# Reading the interface between a minibinder and ClpS

The starting design is a 92-residue minibinder with no reliably predicted position on its target, the ATP-dependent Clp protease adapter protein ClpS from Clostridiaceae. All structures and binding effects described here are computed predictions, and experiments might show something different.

Target sequence: MTQKTVLKQKPQLKIKPPSMYKVIIHNDDYTTMEFVVEVLIKIFEKSAVEATKIMYDVHRRGIGVAGVYVYDIAATKIMQAVKMAESSGFPLKFSMEEE

Starting binder sequence: FAIKDDITDEFFYSPIDTEEEIRAYLSKFGEKVDEAIRVYIANGGGKSKEAREEVIFGQMLLEQAAQRFGKDNPSIHRLIMELYNKLKKALQ

This is the structural model for those sequences.
């Protein structure tokens, strides 16, 4: 036999969808409400209504969810938001948590 | 951050649909606007960060109320803008 008959093996690994991460914004006593809304609109692409609701959640509960993204996007948005806060002199903090 | 949690909770989480409901809501909001201004002035105007931020939040929420409730009703829009302008004047 000059050639082995080999069944083409399909990939057997199920490609797992990427995990999603919540970006969490934290309350502090120094960052202004206007700045929080601005960050949520500009970096997290929220409407004015959504941004104000999230900012209110941060006030009421100590934290709010700024958005849900794949890891690399969440990390990038956090870096952009922290840079914006540092440039404005605010101690605004973010974290991310697997959903 | 807030003009009384009740006003903000009602805006985001309660149905406010009929003109009667909108006017009742804005009447309550108006009482809180007057209270927020009194507190702001009593604390030396902009010297209290908390009092200042309450007034600014009221303005932000009233801007959204104008879009939500005043878009198709000029008398409601006018009522909302009267409250907004009260807060704006207090900050000047």
């Amino acid at each position: 036999m000059t050639q082995k008959t080999v069944l083409k093996q399909k990939p057997q690994l199920k490609i797992k969808p990427p995990s999603m991460y919540k970006v969490i914004i934290h309350n502090d006593d120094y960052t202004t409400m206007e700045f929080v809304v601005e960050v949520l609109i500009k970096i997290f692409e929220k409407s004015a209504v959504e941004a104000t609701k999230i900012m209110y959640d941060v006030h009421r509960r100590g934290i709010g969810v700024a958005g849900v993204y794949v890891y690399d996007i969440a990390a990038t948005k956090i870096m952009q938001a922290v840079k914006m806060a540092e440039s404005s002199g605010f101690p605004l903090k973010f974290s991310m948590e697997e959903e | 951050f807030a003009i009384k949690d009740d006003i903000t909770d009602e805006f985001f989480y309660s149905p406010i649909d009929t003109e009667e409901e909108i006017r009742a809501y804005l009447s309550k909001f108006g009482e809180k606007v007057d209270e927020a201004i009194r507190v702001y002035i009593a604390n030396g105007g902009g010297k209290s960060k908390e009092a200042r931020e309450e007034v600014i939040f009221g303005q932000m929420l009233l801007e959204q109320a104008a879009q939500r409730f005043g878009k198709d009703n000029p008398s409601i829009h006018r009522l909302i803008m009267e409250l907004y302008n009260k807060l704006k004047k207090a900050l000047q």

Each candidate is made from the reference, meaning the best design so far, and is compared with it. Residues of ClpS are always labelled as the target's, and all others belong to the binder.

## Binder helix 3 and the N-terminal region

The first candidate carries M60I in helix 3. Since the starting design has no settled position, the methionine has no contacts to describe. Predicted affinity stays about level. Isoleucine keeps the site hydrophobic while changing its shape, but the binder's placement remains uncertain, and the replacement is not kept.

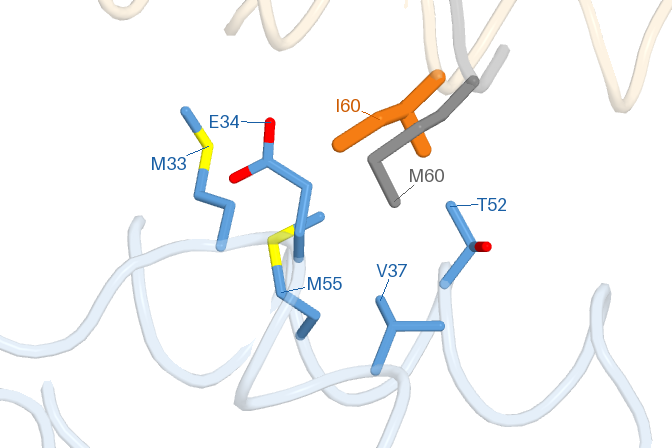
M60I is shown with target M33, E34, V37, T52 and M55, with the old side chain in gray, the new one in orange and target residues in blue. These views use one predicted model apiece and draw its polar contacts as dashes; only those that persist from model to model count as bonds in the text.

F57Q exchanges an aromatic ring in helix 3, also without assignable contacts, for a polar amide. The replacement is predicted to destabilize the complex. Losing hydrophobic surface may matter, but neither design docks clearly enough for contacts to explain the result.

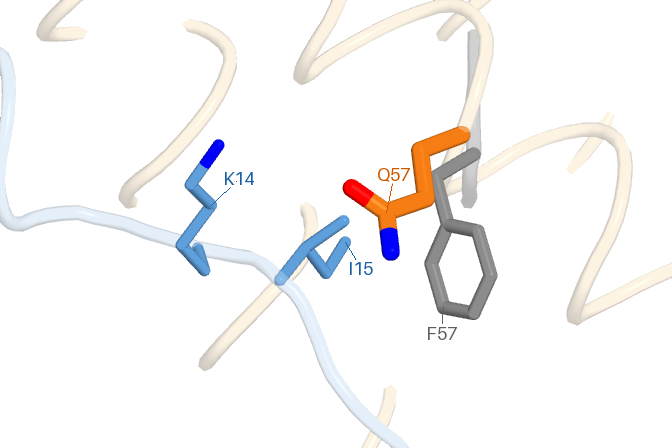
F57Q is shown near target K14 and I15, with the old binder laid onto the new pose.

The next candidate combines F1Y, in the N-terminal loop, with M60A. Neither original residue has an identifiable partner on the target. The result is a predicted loss, and the docking is still unresolved. The cost cannot be divided between the added hydroxyl at position 1 and the shortened side chain at position 60.

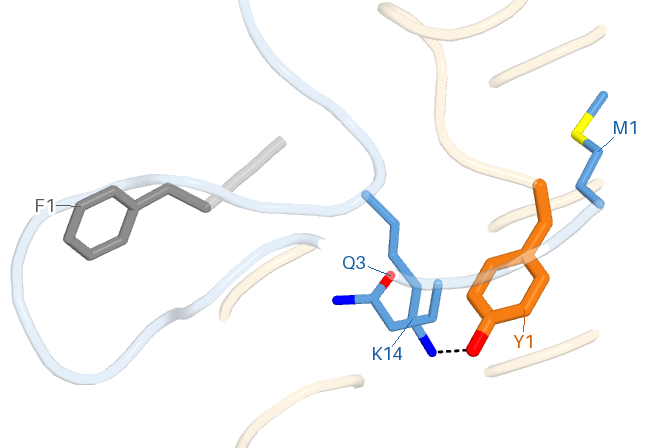
F1Y appears with target M1, Q3 and K14, with the old binder superimposed on the new pose.

T8V in helix 1 and Q64A in helix 3 make two polar residues nonpolar, again with no earlier contacts to go by. Predicted affinity rises, and this candidate becomes the reference. The binder now takes a definite position, with V8 against target Y56 and A64 against target V49. A small alanine may let helix 3 approach closely, while valine offers the tyrosine ring a nonpolar neighbor. Because the replacements arrive together, this comparison credits neither alone.

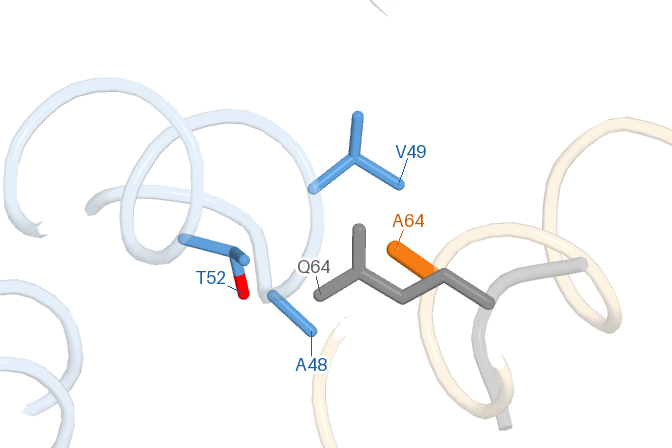
Q64A is shown beside target A48, V49 and T52.

## Binder helix 1 and target K53

One candidate pairs F1V with F12R. In the reference, F1 makes no lasting contact with ClpS, while F12 in helix 1 rests against target K53. Predicted affinity falls sharply, and the binder no longer has a clear placement. A lysine has a hydrocarbon stem that a ring can cover, so arginine may spoil that packing while bringing like charges together. F1V could also contribute.

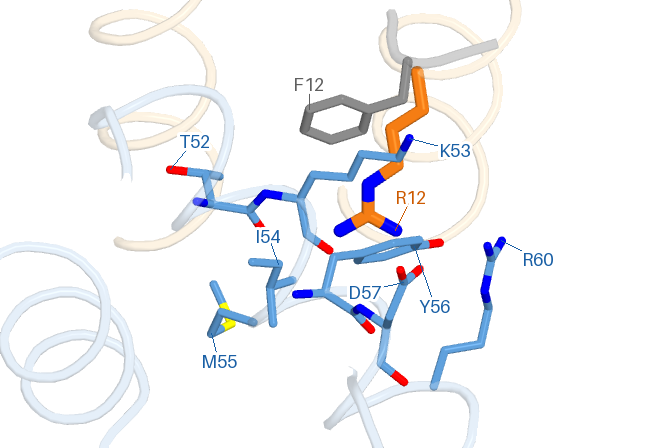
F12R is shown with target residues including T52, K53 and Y56, with the variant laid onto the earlier design's pose.

F12V with I56W shrinks the residue next to target K53 and enlarges a helix 3 residue that touches target M33. The pair is predicted to destabilize the complex. No dependable arrangement emerges from which to read new contacts. Valine may be too short for its site, tryptophan too bulky for its own, or both.

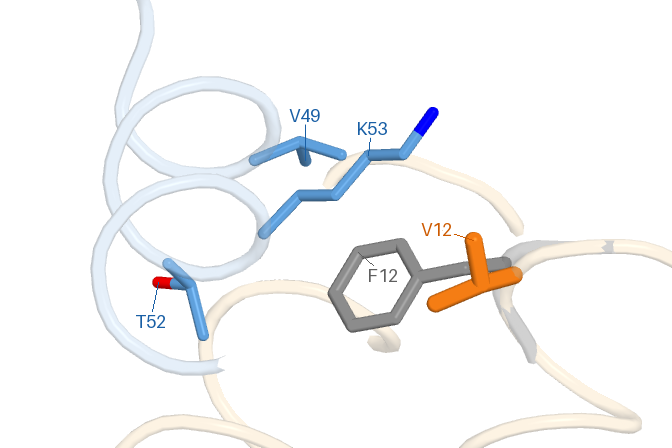
F12V is shown with target V49, T52 and K53, with the variant placed on the earlier design's pose.

F12Q and M60N put amides at two hydrophobic positions. F12 lies against target K53, and M60 sits among target M33, E34, V37 and M55. A large predicted loss follows, and the binding position becomes uncertain. Burying an amide is costly unless it finds hydrogen-bond partners, which the mostly nonpolar patch around position 60 probably lacks. Either replacement, however, could be responsible.

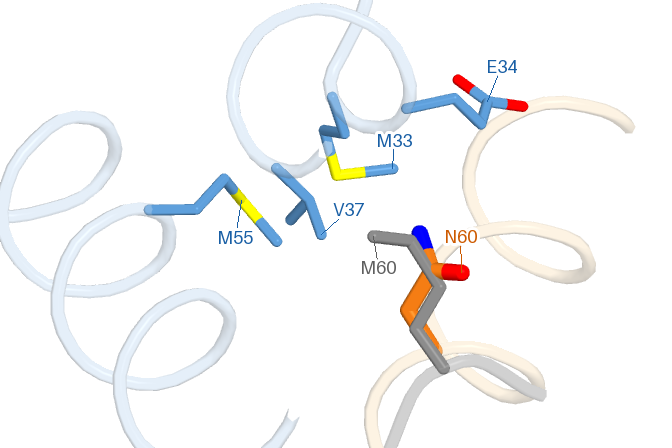
M60N is shown among target M33, E34, V37 and M55, with the variant overlaid on the earlier design's pose.

F12D, on its own, trades the ring beside target K53 for a short acidic side chain. Predicted affinity falls. Although aspartate could in principle pair with lysine, the model finds no convincing placement for this binder. The inference is that an opposite charge cannot make up for the ring's nonpolar packing.

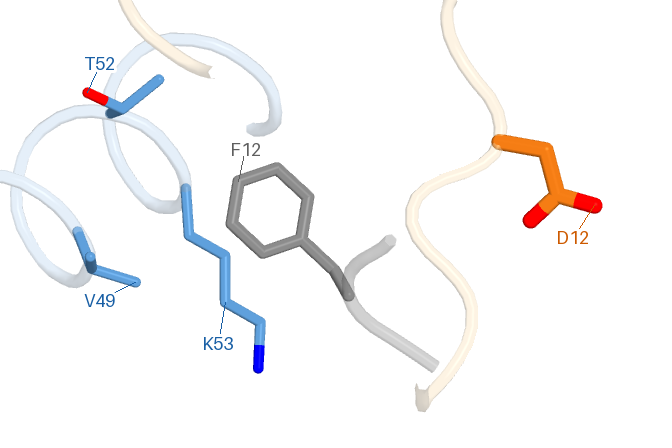
F12D appears with target V49, T52 and K53, with the variant laid onto the earlier design's pose.

Y13N comes together with K47A. Y13, in helix 1, also leans on target K53, whereas the loop residue K47 has no consistent target partner. Predicted affinity is essentially unchanged. N13 forms a hydrogen bond to target K53, and A47 remains unengaged. A polar contact may compensate for lost packing, which suggests that position 13 is more tolerant than position 12. Neither replacement is carried forward.

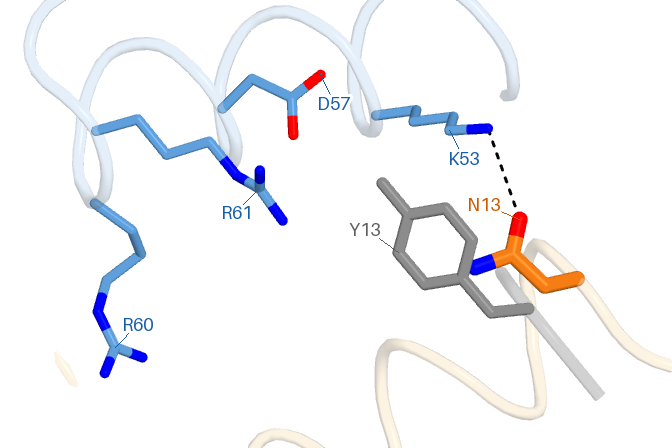
Y13N is shown with target K53, D57, R60 and R61.

## Binder helix 3 and the surface around target M33 and T52

M60I is now tried in the reference that carries T8V and Q64A, where the methionine contacts target M33, E34, V37 and M55. The replacement is predicted to stabilize the complex greatly, and it is kept. I60 still touches target M33, E34 and M55, but exchanges target V37 for target T52. Hydrogen bonds also appear elsewhere, from K4 to target H59 and from Q67 to the backbone of target A48.

The branched, less flexible isoleucine may seat the helix more snugly. The same replacement made little difference in the starting design, so its value seems to depend on the rest of the interface being in place.

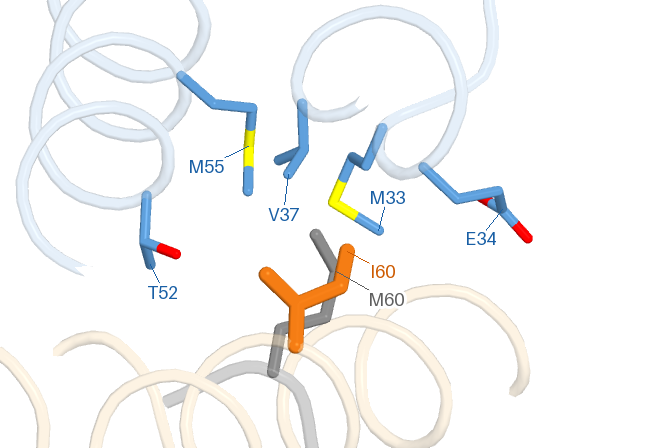
M60I is shown among target M33, E34, V37, T52 and M55.

L61H changes the adjacent helix 3 residue, a leucine that only grazes target T52. The outcome is a predicted loss. Histidine makes the same marginal contact, so the interface offers no clear explanation. Leucine may be better at supporting the binder's own helix or core.

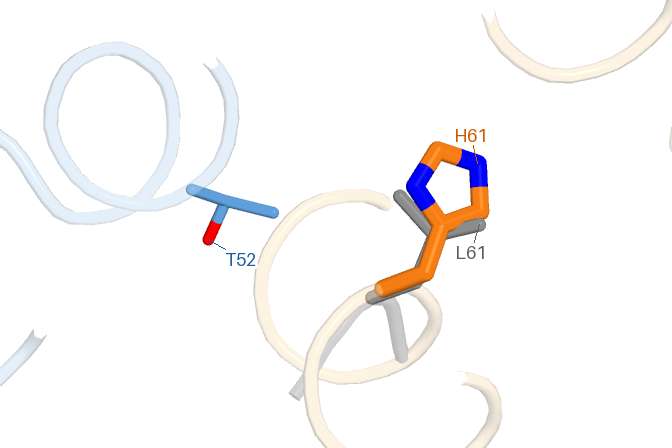
L61H is shown next to target T52.

## The start of the target helix at A48 and V49

Q67E turns an amide in helix 3 into a carboxylate of similar size. The glutamine lies against target A48 and V49 and hydrogen-bonds to their backbone. Predicted affinity rises, making this candidate the reference. E67 preserves those contacts and adds both packing and a hydrogen bond with target S47.

The first turn of a helix exposes backbone NH groups and carries a partial positive charge, which probably suits glutamate. The predicted gain comes despite the loss of two other links, the hydrogen bond from K4 to target H59 and a salt bridge from D9 to target R60.

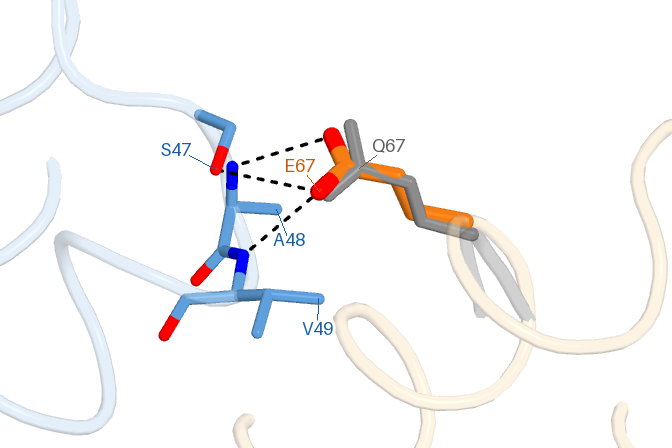
Q67E is shown with target S47, A48 and V49.

Another candidate combines F11W with E67Q. F11, in helix 1, touches target V49, while E67 engages target S47, A48 and V49. Together they are predicted to destabilize the complex severely, and the docking becomes ambiguous. E67Q simply restores the previous reference, which had a defined position, so tryptophan is the likely source of the further damage. Its larger ring system may not fit beside target V49.

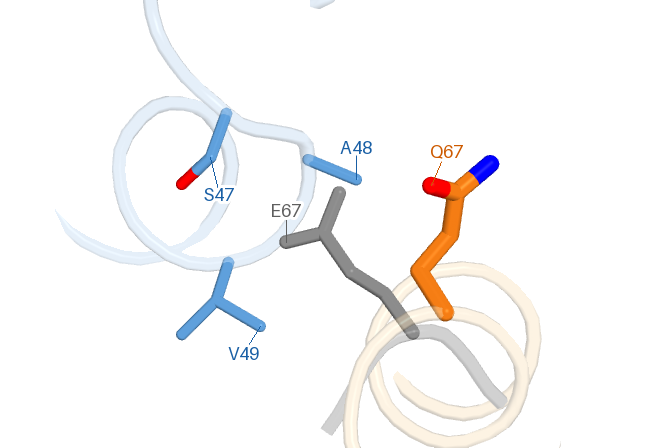
E67Q appears beside target S47, A48 and V49.

## Binder position 12 over target V49, T52 and K53

In the current reference, F12 covers target V49, T52 and K53. F12K puts a flexible, positively charged chain in its place. Predicted affinity drops steeply, and no trustworthy contacts can be assigned. Lysine probably cannot reproduce the ring's broad nonpolar face, and repulsion from target K53 may add to the cost.

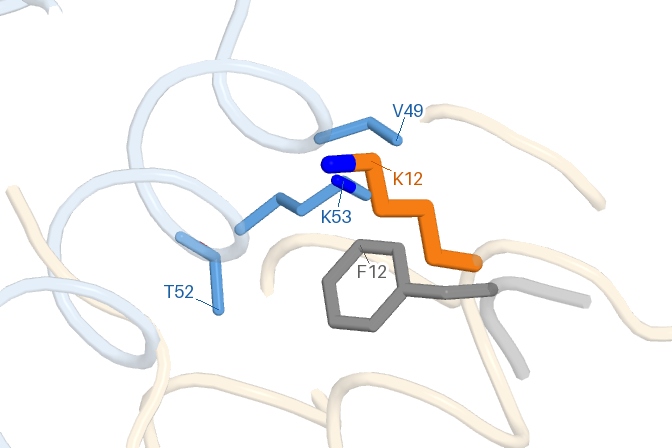
F12K is shown with target V49, T52 and K53, with the variant superimposed on the earlier design's pose.

F12R replaces the same ring, with the same target neighbors, this time without a change at position 1. The predicted loss is large, and the binder again lacks a settled position. Arginine is therefore enough to cause the loss in this reference. Its guanidinium group is flat, but apparently too polar to stand in for phenylalanine.

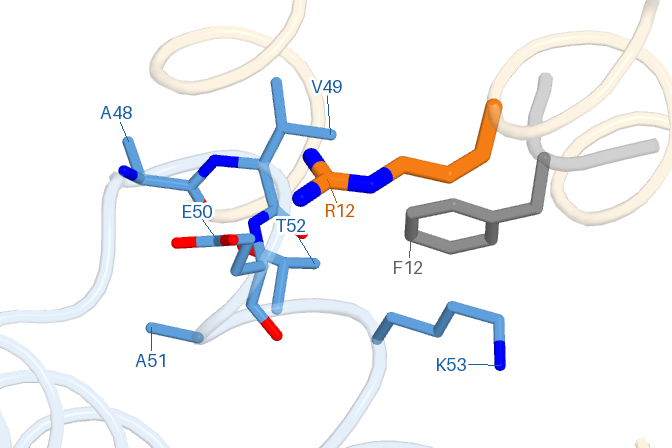
F12R is shown along target A48 through K53, with the variant laid onto the earlier design's pose.

F12H offers a smaller, more polar aromatic ring where phenylalanine meets target V49, T52 and K53. It is predicted to destabilize the complex strongly. The binder still docks, but H12 touches only target K53, and Y13 loses a hydrogen bond to that same lysine. Since acidic, basic and polar aromatic replacements all fare poorly here, size and hydrophobicity together are the likeliest requirement.

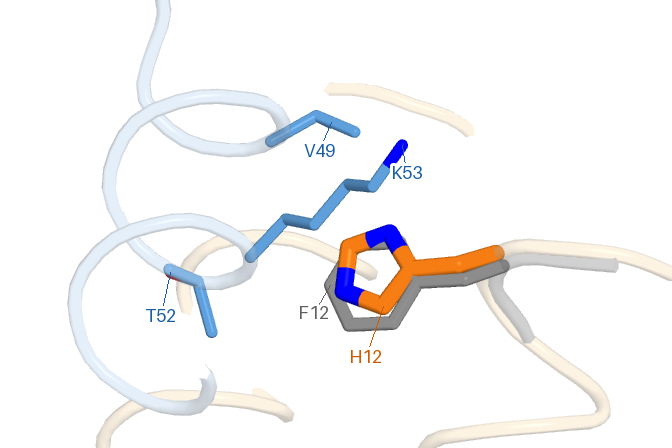
F12H is shown against target V49, T52 and K53.

## Binder helix 1 beside target Y56 and R60

V8T and D9E restore the original threonine at position 8 and lengthen the neighboring acid by one carbon. In the reference, V8 rests on target Y56 and D9 scarcely reaches target R60. The pair brings a predicted gain and is kept. T8 maintains the contact with target Y56, while E9 lies against that tyrosine, hydrogen-bonds to it and forms a salt bridge with target R60. Elsewhere, K49 loses a hydrogen bond to the backbone of target D29.

Glutamate's extra reach is a plausible explanation, although neither replacement is tested alone. The result also shows that a defined binding position does not require valine at position 8 in this background.

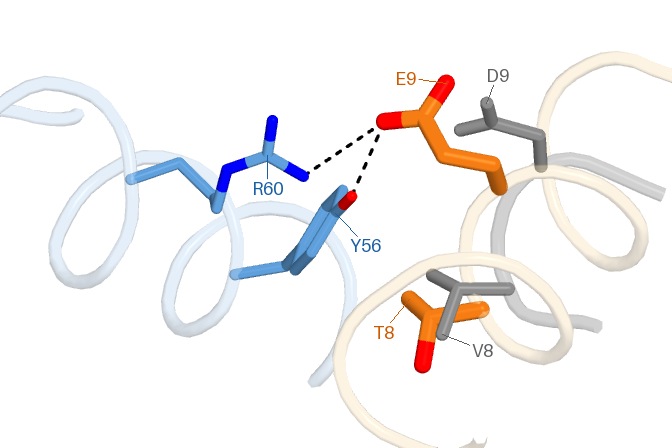
D9E and V8T are shown with target Y56 and R60.

## The whole interface

The best design overall carries D9E, M60I, Q64A and Q67E. Its interface is modelled with confidence, and its predicted affinity is far above that of the starting design.

Final binder sequence: FAIKDDITEEFFYSPIDTEEEIRAYLSKFGEKVDEAIRVYIANGGGKSKEAREEVIFGQILLEAAAERFGKDNPSIHRLIMELYNKLKKALQ

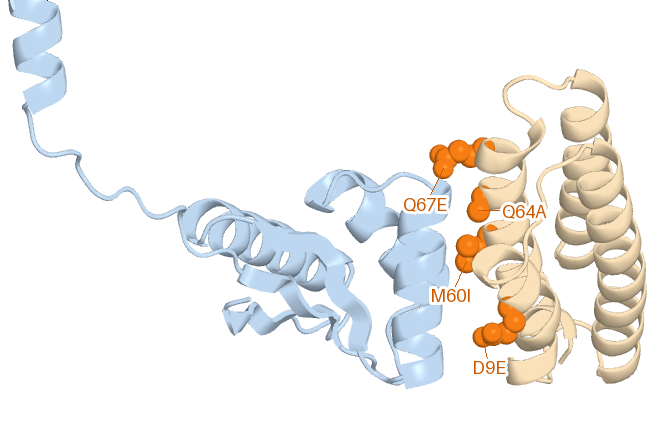
The whole final complex is shown with the target in pale blue, the binder in pale orange and the side chains that differ from the start as orange spheres.

The predictions favor a binder that presents a hydrophobic center on two helices. On helix 3, I56, F57 and I60 gather around target M33, with E53 alongside, and F57 and I60 also reach target M55. Isoleucine is preferred to methionine at position 60 once the binder is seated, and a small alanine at position 64 fits against target V49 and T52. On helix 1, F11 meets target V49, and F12 covers target T52 and K53. The case for phenylalanine at position 12 is especially consistent, as every candidate that replaces it shows a predicted loss.

Around that center, the predictions favor acidic side chains that can reach their partners. E67 caps the start of the target helix beside target S47, while D5 and E9 pair with target R60. Position 8 appears to accept threonine or valine against target Y56, and position 13 tyrosine or asparagine beside target K53.

The predictions argue against charged or polar residues at position 12, glutamine at 57, histidine at 61 and tryptophan at 11. Valine at 12, tryptophan at 56 and alanine or asparagine at 60 also look unfavorable, though each is seen only in combination with another replacement.